Changes to a minibinder against pyroglutamyl-peptidase

The surface covered by this binder is a patch of strands, loops and a short stretch of helix, where aromatic side chains lie among charged ones. It belongs to pyroglutamyl-peptidase from Cyanophyceae, and the binder is a helical protein of 85 residues. Every structure and outcome here reflects a computer model's picture of the interface, not an experiment.

Target sequence: MSLLLSSFDIWKPHHRSNSSDDLLAQLQHQGGLPEASLLLRQLPVNTQQASDLLLDTIRQVQPRWVVLAGMAEGRSRLTVERRAVQGLRSYCTPIDVWDLVAGLPHTDVSYHAGRFVCNATYYRVLSAIAAANLPTQAVFLHVPTSEEPAWPAIVEEAQQVLQRLVSWTPTVYPLASERFNDFAVASG

Starting binder: SRMNRALTYIMDAVFGGLAAVEKLAEKFLKTATPDEKKAIEKMLEAAKERLKDGDVEKVDENKLAQKLKKIVREYEAEQEKKKAQ

Backbone model:
Amino acid sequence: MSLLLSSFDIWKPHHRSNSSDDLLAQLQHQGGLPEASLLLRQLPVNTQQASDLLLDTIRQVQPRWVVLAGMAEGRSRLTVERRAVQGLRSYCTPIDVWDLVAGLPHTDVSYHAGRFVCNATYYRVLSAIAAANLPTQAVFLHVPTSEEPAWPAIVEEAQQVLQRLVSWTPTVYPLASERFNDFAVASG
Amino acid sequence: SRMNRALTYIMDAVFGGLAAVEKLAEKFLKTATPDEKKAIEKMLEAAKERLKDGDVEKVDENKLAQKLKKIVREYEAEQEKKKAQ
């Protein structure tokens, strides 16, 4: 078992869908998901309920990778979230986010996942993995709305990000000697 | 790229405040080329300006990151010009 993917349910009353779930549905339909991917689609837009479902599934399945996907209504690019924040604390994904986005013109790295359910869910998942020393590594994808003109490119690049992730080896850091403060990143 | 990873380390250090950013500068610049050092110093200065009189909780991290990304893009464009000559 290599990958657990999640999406959120409808975010606001005027939306017909959530673009994170539109992405997962489209990738599944076109056969673009990595082999042995498990989908946990349409999580409730409620931090406690979503994180509880994710963590229960993570503990039961013990996937190597977890990708949480959420809608980013105000962004034009697919963004890979470096961290989740709560007040002055943060948890960083140990995944090398720049390896995931390299060469993808409609994809970027983000350094703040917002202050709502997406960020809060990401924070709870990362902190629980760290606290329980679970063998799972998690990262969050913020997905623009499906009305973005570049939506087809965003879907293609999301597929590439997922494939890169499942092929990624954590021991390959050609610039490992340039890590400046692993304690500060971990303690956040 | 190497410069994008430097950007990420600077963004990570922002939560430690000005002292963490300054400590980061000491470690990272030991192996930087002169051109890298110039770009990294610009990024460090931008981060320090955002921390100077502000509460860390009020730093708009993605706005700061956009400033740093611009510095990296300018560095990369200048390096491509040097390769073409």

Each mutant is made from the current lead, initially the starting binder, and compared with it.

What happens with F to G at position 15, where the binder's first helix rests against target R83?

Prediction: The effect is strongly positive, and G15 is carried forward. Glycine makes no lasting target contact, and the binder shifts. Removing the bulky ring may let it settle into a better position.

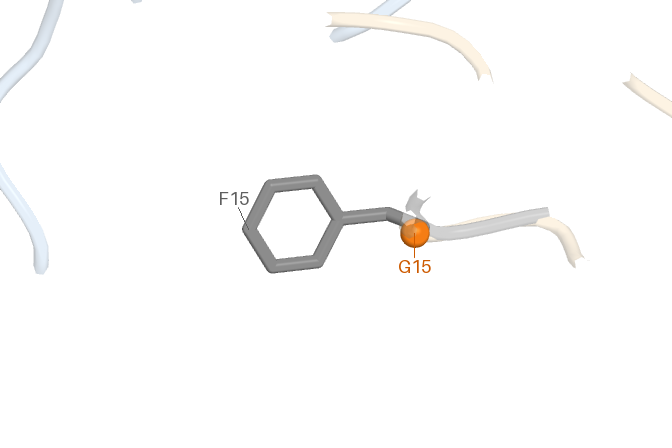
F to G at position 15, with the old binder overlaid on the new pose, old residue gray and new orange; target residues, blue in other close-ups, are too distant to draw. The close-ups each come from a single predicted structure, whose polar contacts are dashed; the text counts only contacts that most of the models share.

What about S to Y at position 1 with D to F at position 12? Binder S1, at the chain's tip, makes a backbone hydrogen bond to target D99, while D12 in helix 1 forms a salt bridge with target R82.

Prediction: This mutant ranks far worse and cannot be placed reliably. Phenylalanine cannot keep the salt bridge, though either change could be responsible.

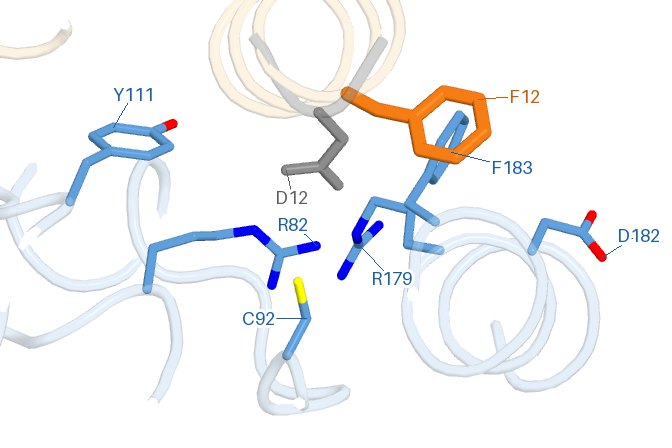
D to F at position 12, overlaid on the earlier pose near target R82, Y111 and R179.

How does S to Y at position 1 fare with N to W at position 62? Binder S1 bonds to target D99, and N62 in helix 4 hydrogen-bonds to the backbone of target Y111.

Prediction: The pair is expected to hurt greatly, and no dependable arrangement emerges. Large rings may fit poorly at these small polar contacts, but their effects are not separated.

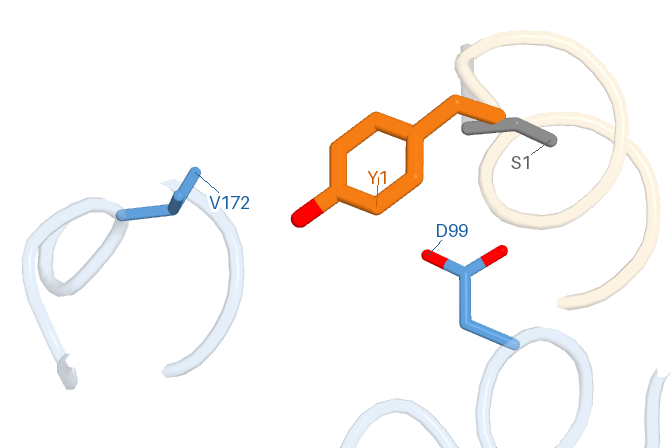
S to Y at position 1, overlaid on the earlier pose near target D99 and V172.

What follows from N to R at position 4, a helix 1 residue that touches target W98 and hydrogen-bonds to target D99?

Prediction: The effect is strongly negative. Arginine still touches W98, but the binder shifts. Binder L7 gains contact with target Y111, and binder T8 bonds to target W98 and Y111. Meanwhile, binder positions 1 and 4 lose their bonds to D99 and binder A65 leaves W98, losses that may outweigh the gains.

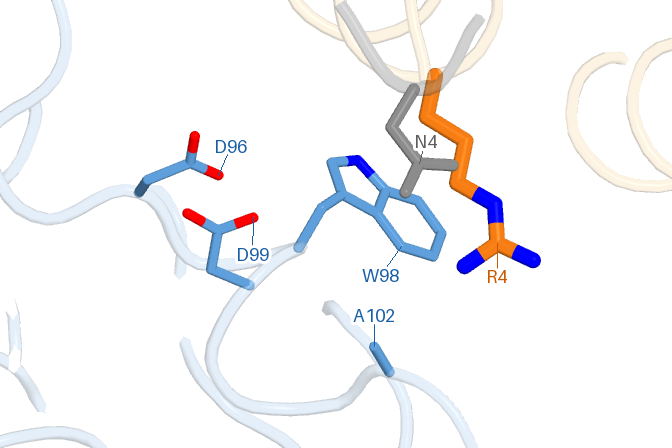
N to R at position 4, with target D96, W98, D99 and A102.

Does L to M at position 7 with M to F at position 11 help or hurt? These helix 1 residues lie against target W98 and Y111, respectively.

Prediction: The mutant ranks much worse, with its placement uncertain. Both positions stay hydrophobic, so shape may matter at one or both.

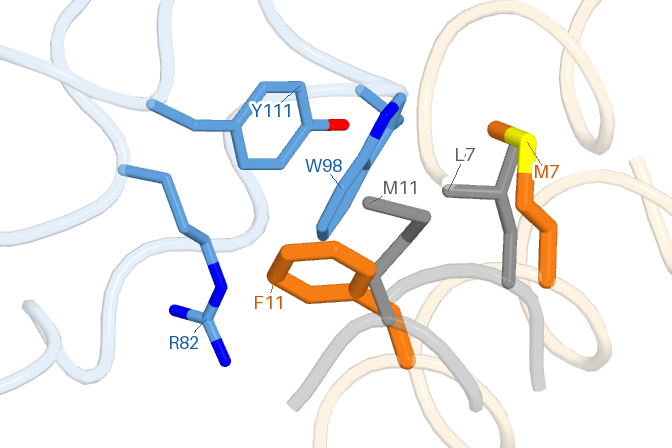
L to M at position 7 and M to F at position 11, with target R82, W98 and Y111.

What does R to T at position 5 do, where helix 1 forms a salt bridge with target D96?

Prediction: It is expected to hurt badly, leaving no clear binding mode. Short, neutral threonine probably cannot replace arginine's reach and charge.

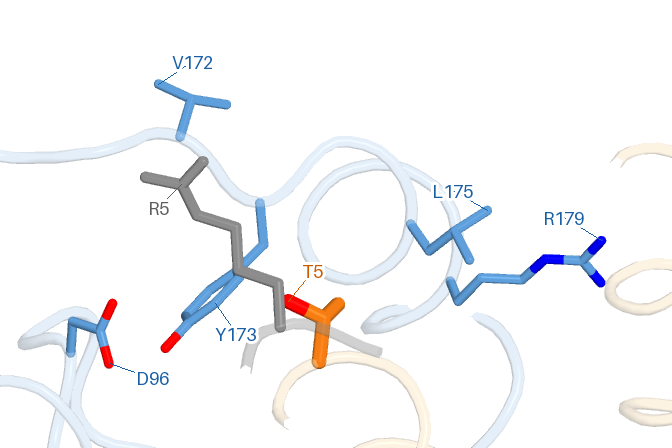
R to T at position 5, with target D96, Y173 and L175.

What about R to L at position 5 with A to I at position 65? Binder R5 pairs with target D96, and A65 in helix 4 nestles against target W98 and Y111.

Prediction: The effect is large and negative, and the interface is unresolved. Lost charge, crowding by isoleucine, or both could explain it.

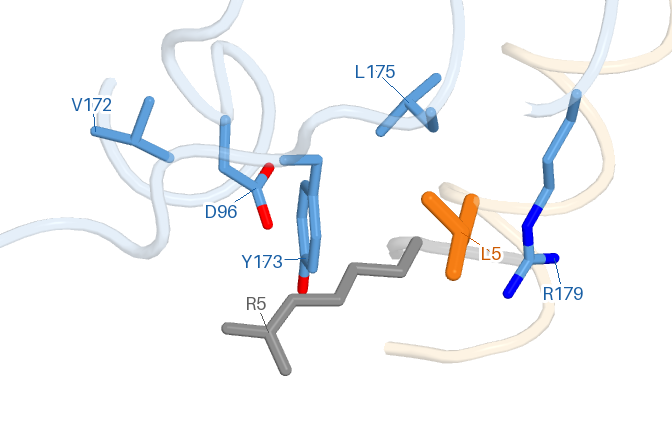
R to L at position 5, with target D96, Y173 and L175.

How does L to V at position 24 fare, where helix 2 only grazes target F183?

Prediction: It ranks better, and V24 joins G15 in the current lead. Valine has no persistent target contact, but the binder shifts and its E61 comes to rest against target Y111. The benefit is probably indirect.

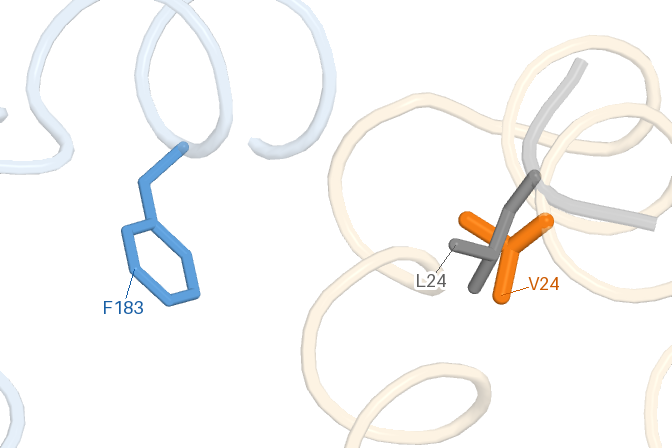
L to V at position 24, with target F183.

What happens with D to Q at position 12 and E to L at position 61? Binder D12 forms salt bridges with target R82 and R179. Binder E61, in helix 4, pairs with target R83 and touches Y111.

Prediction: Together they are expected to hurt greatly. No trustworthy placement remains, plausibly because two negative charges facing target arginines disappear at once.

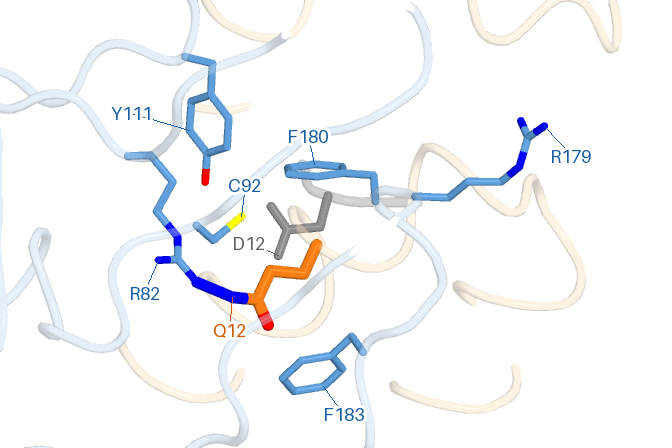
D to Q at position 12, with target R82, Y111 and R179.

What comes of M to Y at position 11 with E to Y at position 57? Binder M11 leans on target Y111, while binder E57 sits in a loop without a regular target partner.

Prediction: The mutant ranks far worse, and its contacts cannot be assigned. Position 11 is the likelier cause because it touches the target, but neither change is isolated.

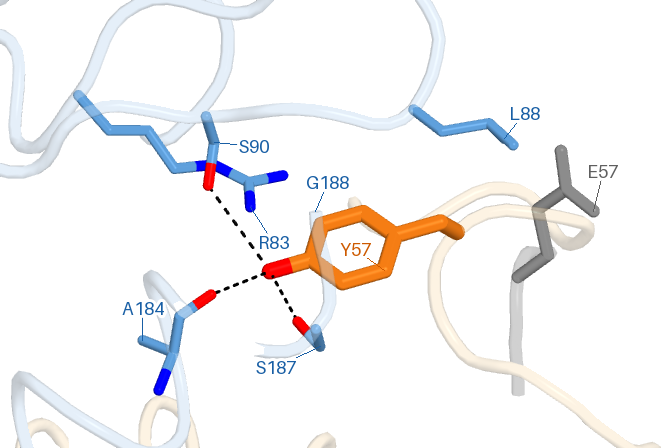
E to Y at position 57, with target R83, L88 and S90.

How does N to R at position 4 fare with V24 present? Here the asparagine touches target W98 and hydrogen-bonds to target D99.

Prediction: The effect is again strongly negative, this time without a reliable pose. Losing the short bond to D99 may be costly in this version of the binder.

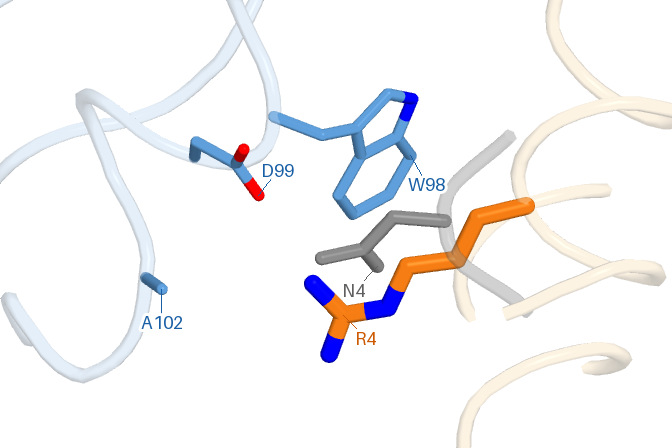
N to R at position 4, with target W98, D99 and A102.

What about N to A at position 62, where the binder hydrogen-bonds to the backbone of target Y111?

Prediction: Alanine ranks much worse, and the binder's position becomes unclear. A methyl side chain cannot form that bond, which suggests that asparagine helps anchor helix 4.

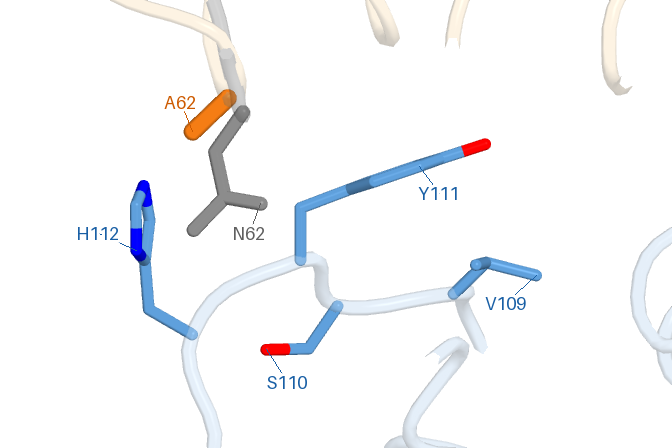
N to A at position 62, overlaid on the earlier pose near target S110, Y111 and H112.

Does A to R at position 65, which sits against target W98 and Y111, help or hurt?

Prediction: It is expected to hurt severely, with no convincing fit. A long, charged side chain probably lacks room beside the two rings.

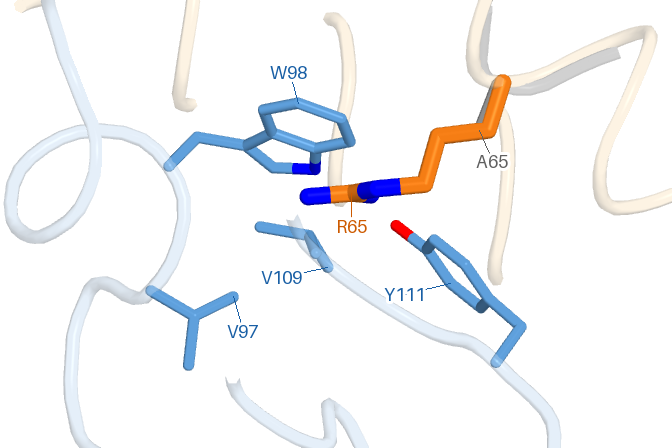
A to R at position 65, overlaid on the earlier pose near target W98, V109 and Y111.

What does M to W at position 11 do, where methionine lies against target Y111?

Prediction: The effect is large and negative, and the pose is uncertain. Flexible methionine may adapt to the tyrosine as a rigid ring cannot, consistent with the mutants carrying phenylalanine or tyrosine here.

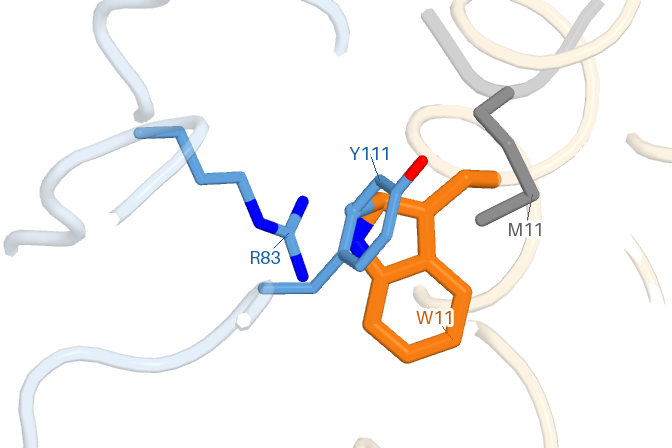
M to W at position 11, with target R83 and Y111.

What follows from V to F at position 56, a binder loop residue with no sustained target contact?

Prediction: This mutant ranks far worse. The binder shifts, yet phenylalanine finds no lasting partner either, so the contacts do not explain the result.

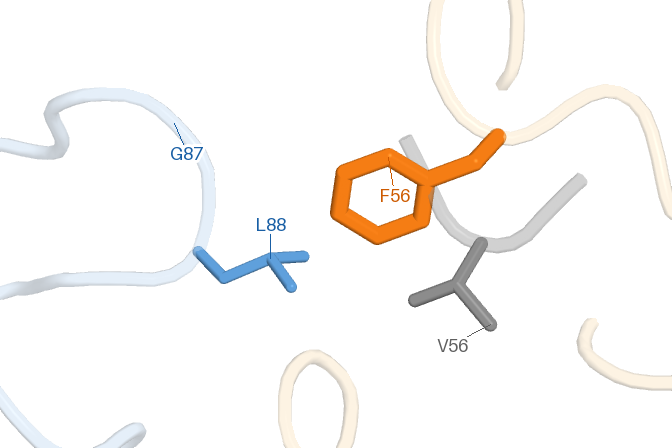
V to F at position 56, with the old binder overlaid on the new pose near target G87 and L88.

What happens with N to R at position 4 and R to V at position 73? Binder N4 touches target W98 and bonds to D99, while binder R73 in helix 4 just brushes target A102.

Prediction: The pair ranks better, and both changes are kept. Binder R4 hydrogen-bonds to the backbone of target W98 and lies against W98, D99 and A102, while binder V73 has no stable target contact. R4 alone ranks far worse on the same lead, so the change at 73 makes the difference, perhaps by relieving crowding or repulsion between two arginines near A102. V73 is untested alone.

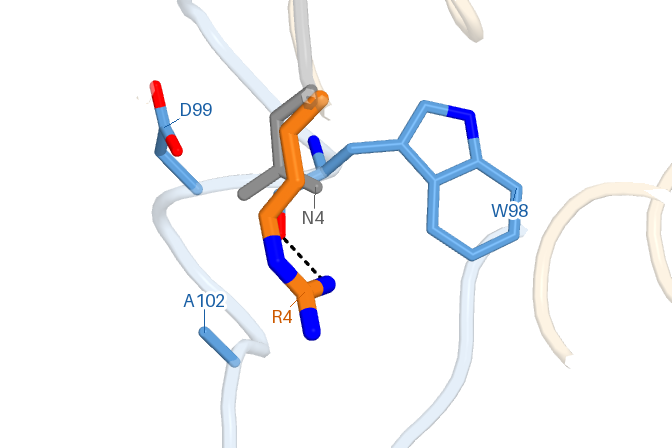
N to R at position 4, with target W98, D99 and A102.

The best design overall therefore carries R4, G15, V24 and V73. It ranks far better than the start, and its interface is modelled with confidence.

Final binder: SRMRRALTYIMDAVGGGLAAVEKVAEKFLKTATPDEKKAIEKMLEAAKERLKDGDVEKVDENKLAQKLKKIVVEYEAEQEKKKAQ

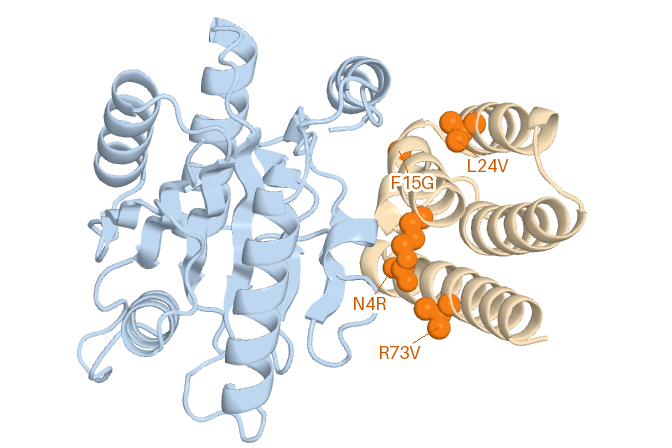
The whole final complex, with the target pale blue, the binder pale orange and side chains that differ from the start as orange spheres.

The predictions favor a binder whose first and fourth helices cover target W98 and Y111 with nonaromatic hydrophobic side chains: leucine at 7, flexible methionine at 11 and small alanine at 65. Around these, they favor matched polar groups. Binder D12 and E61 pair with target R82 and R83, binder N62 bonds to the backbone of target Y111, binder S1 meets target D99, and binder Q66 and K69 engage target D108. Positions 1, 7, 12 and 61 are varied only in pairs, and 66 and 69 not at all, so their individual needs are less certain. Arginine is preferred at 5, although its salt bridge to target D96 is not among the final contacts.

Smaller residues are favored at binder positions 15 and 24, and arginine at 4 only alongside the change at 73. The predictions argue against aromatic rings at 11 or 56, bulk at 65, losing the hydrogen bond at 62, and stripping away the acidic groups that face the target's arginines.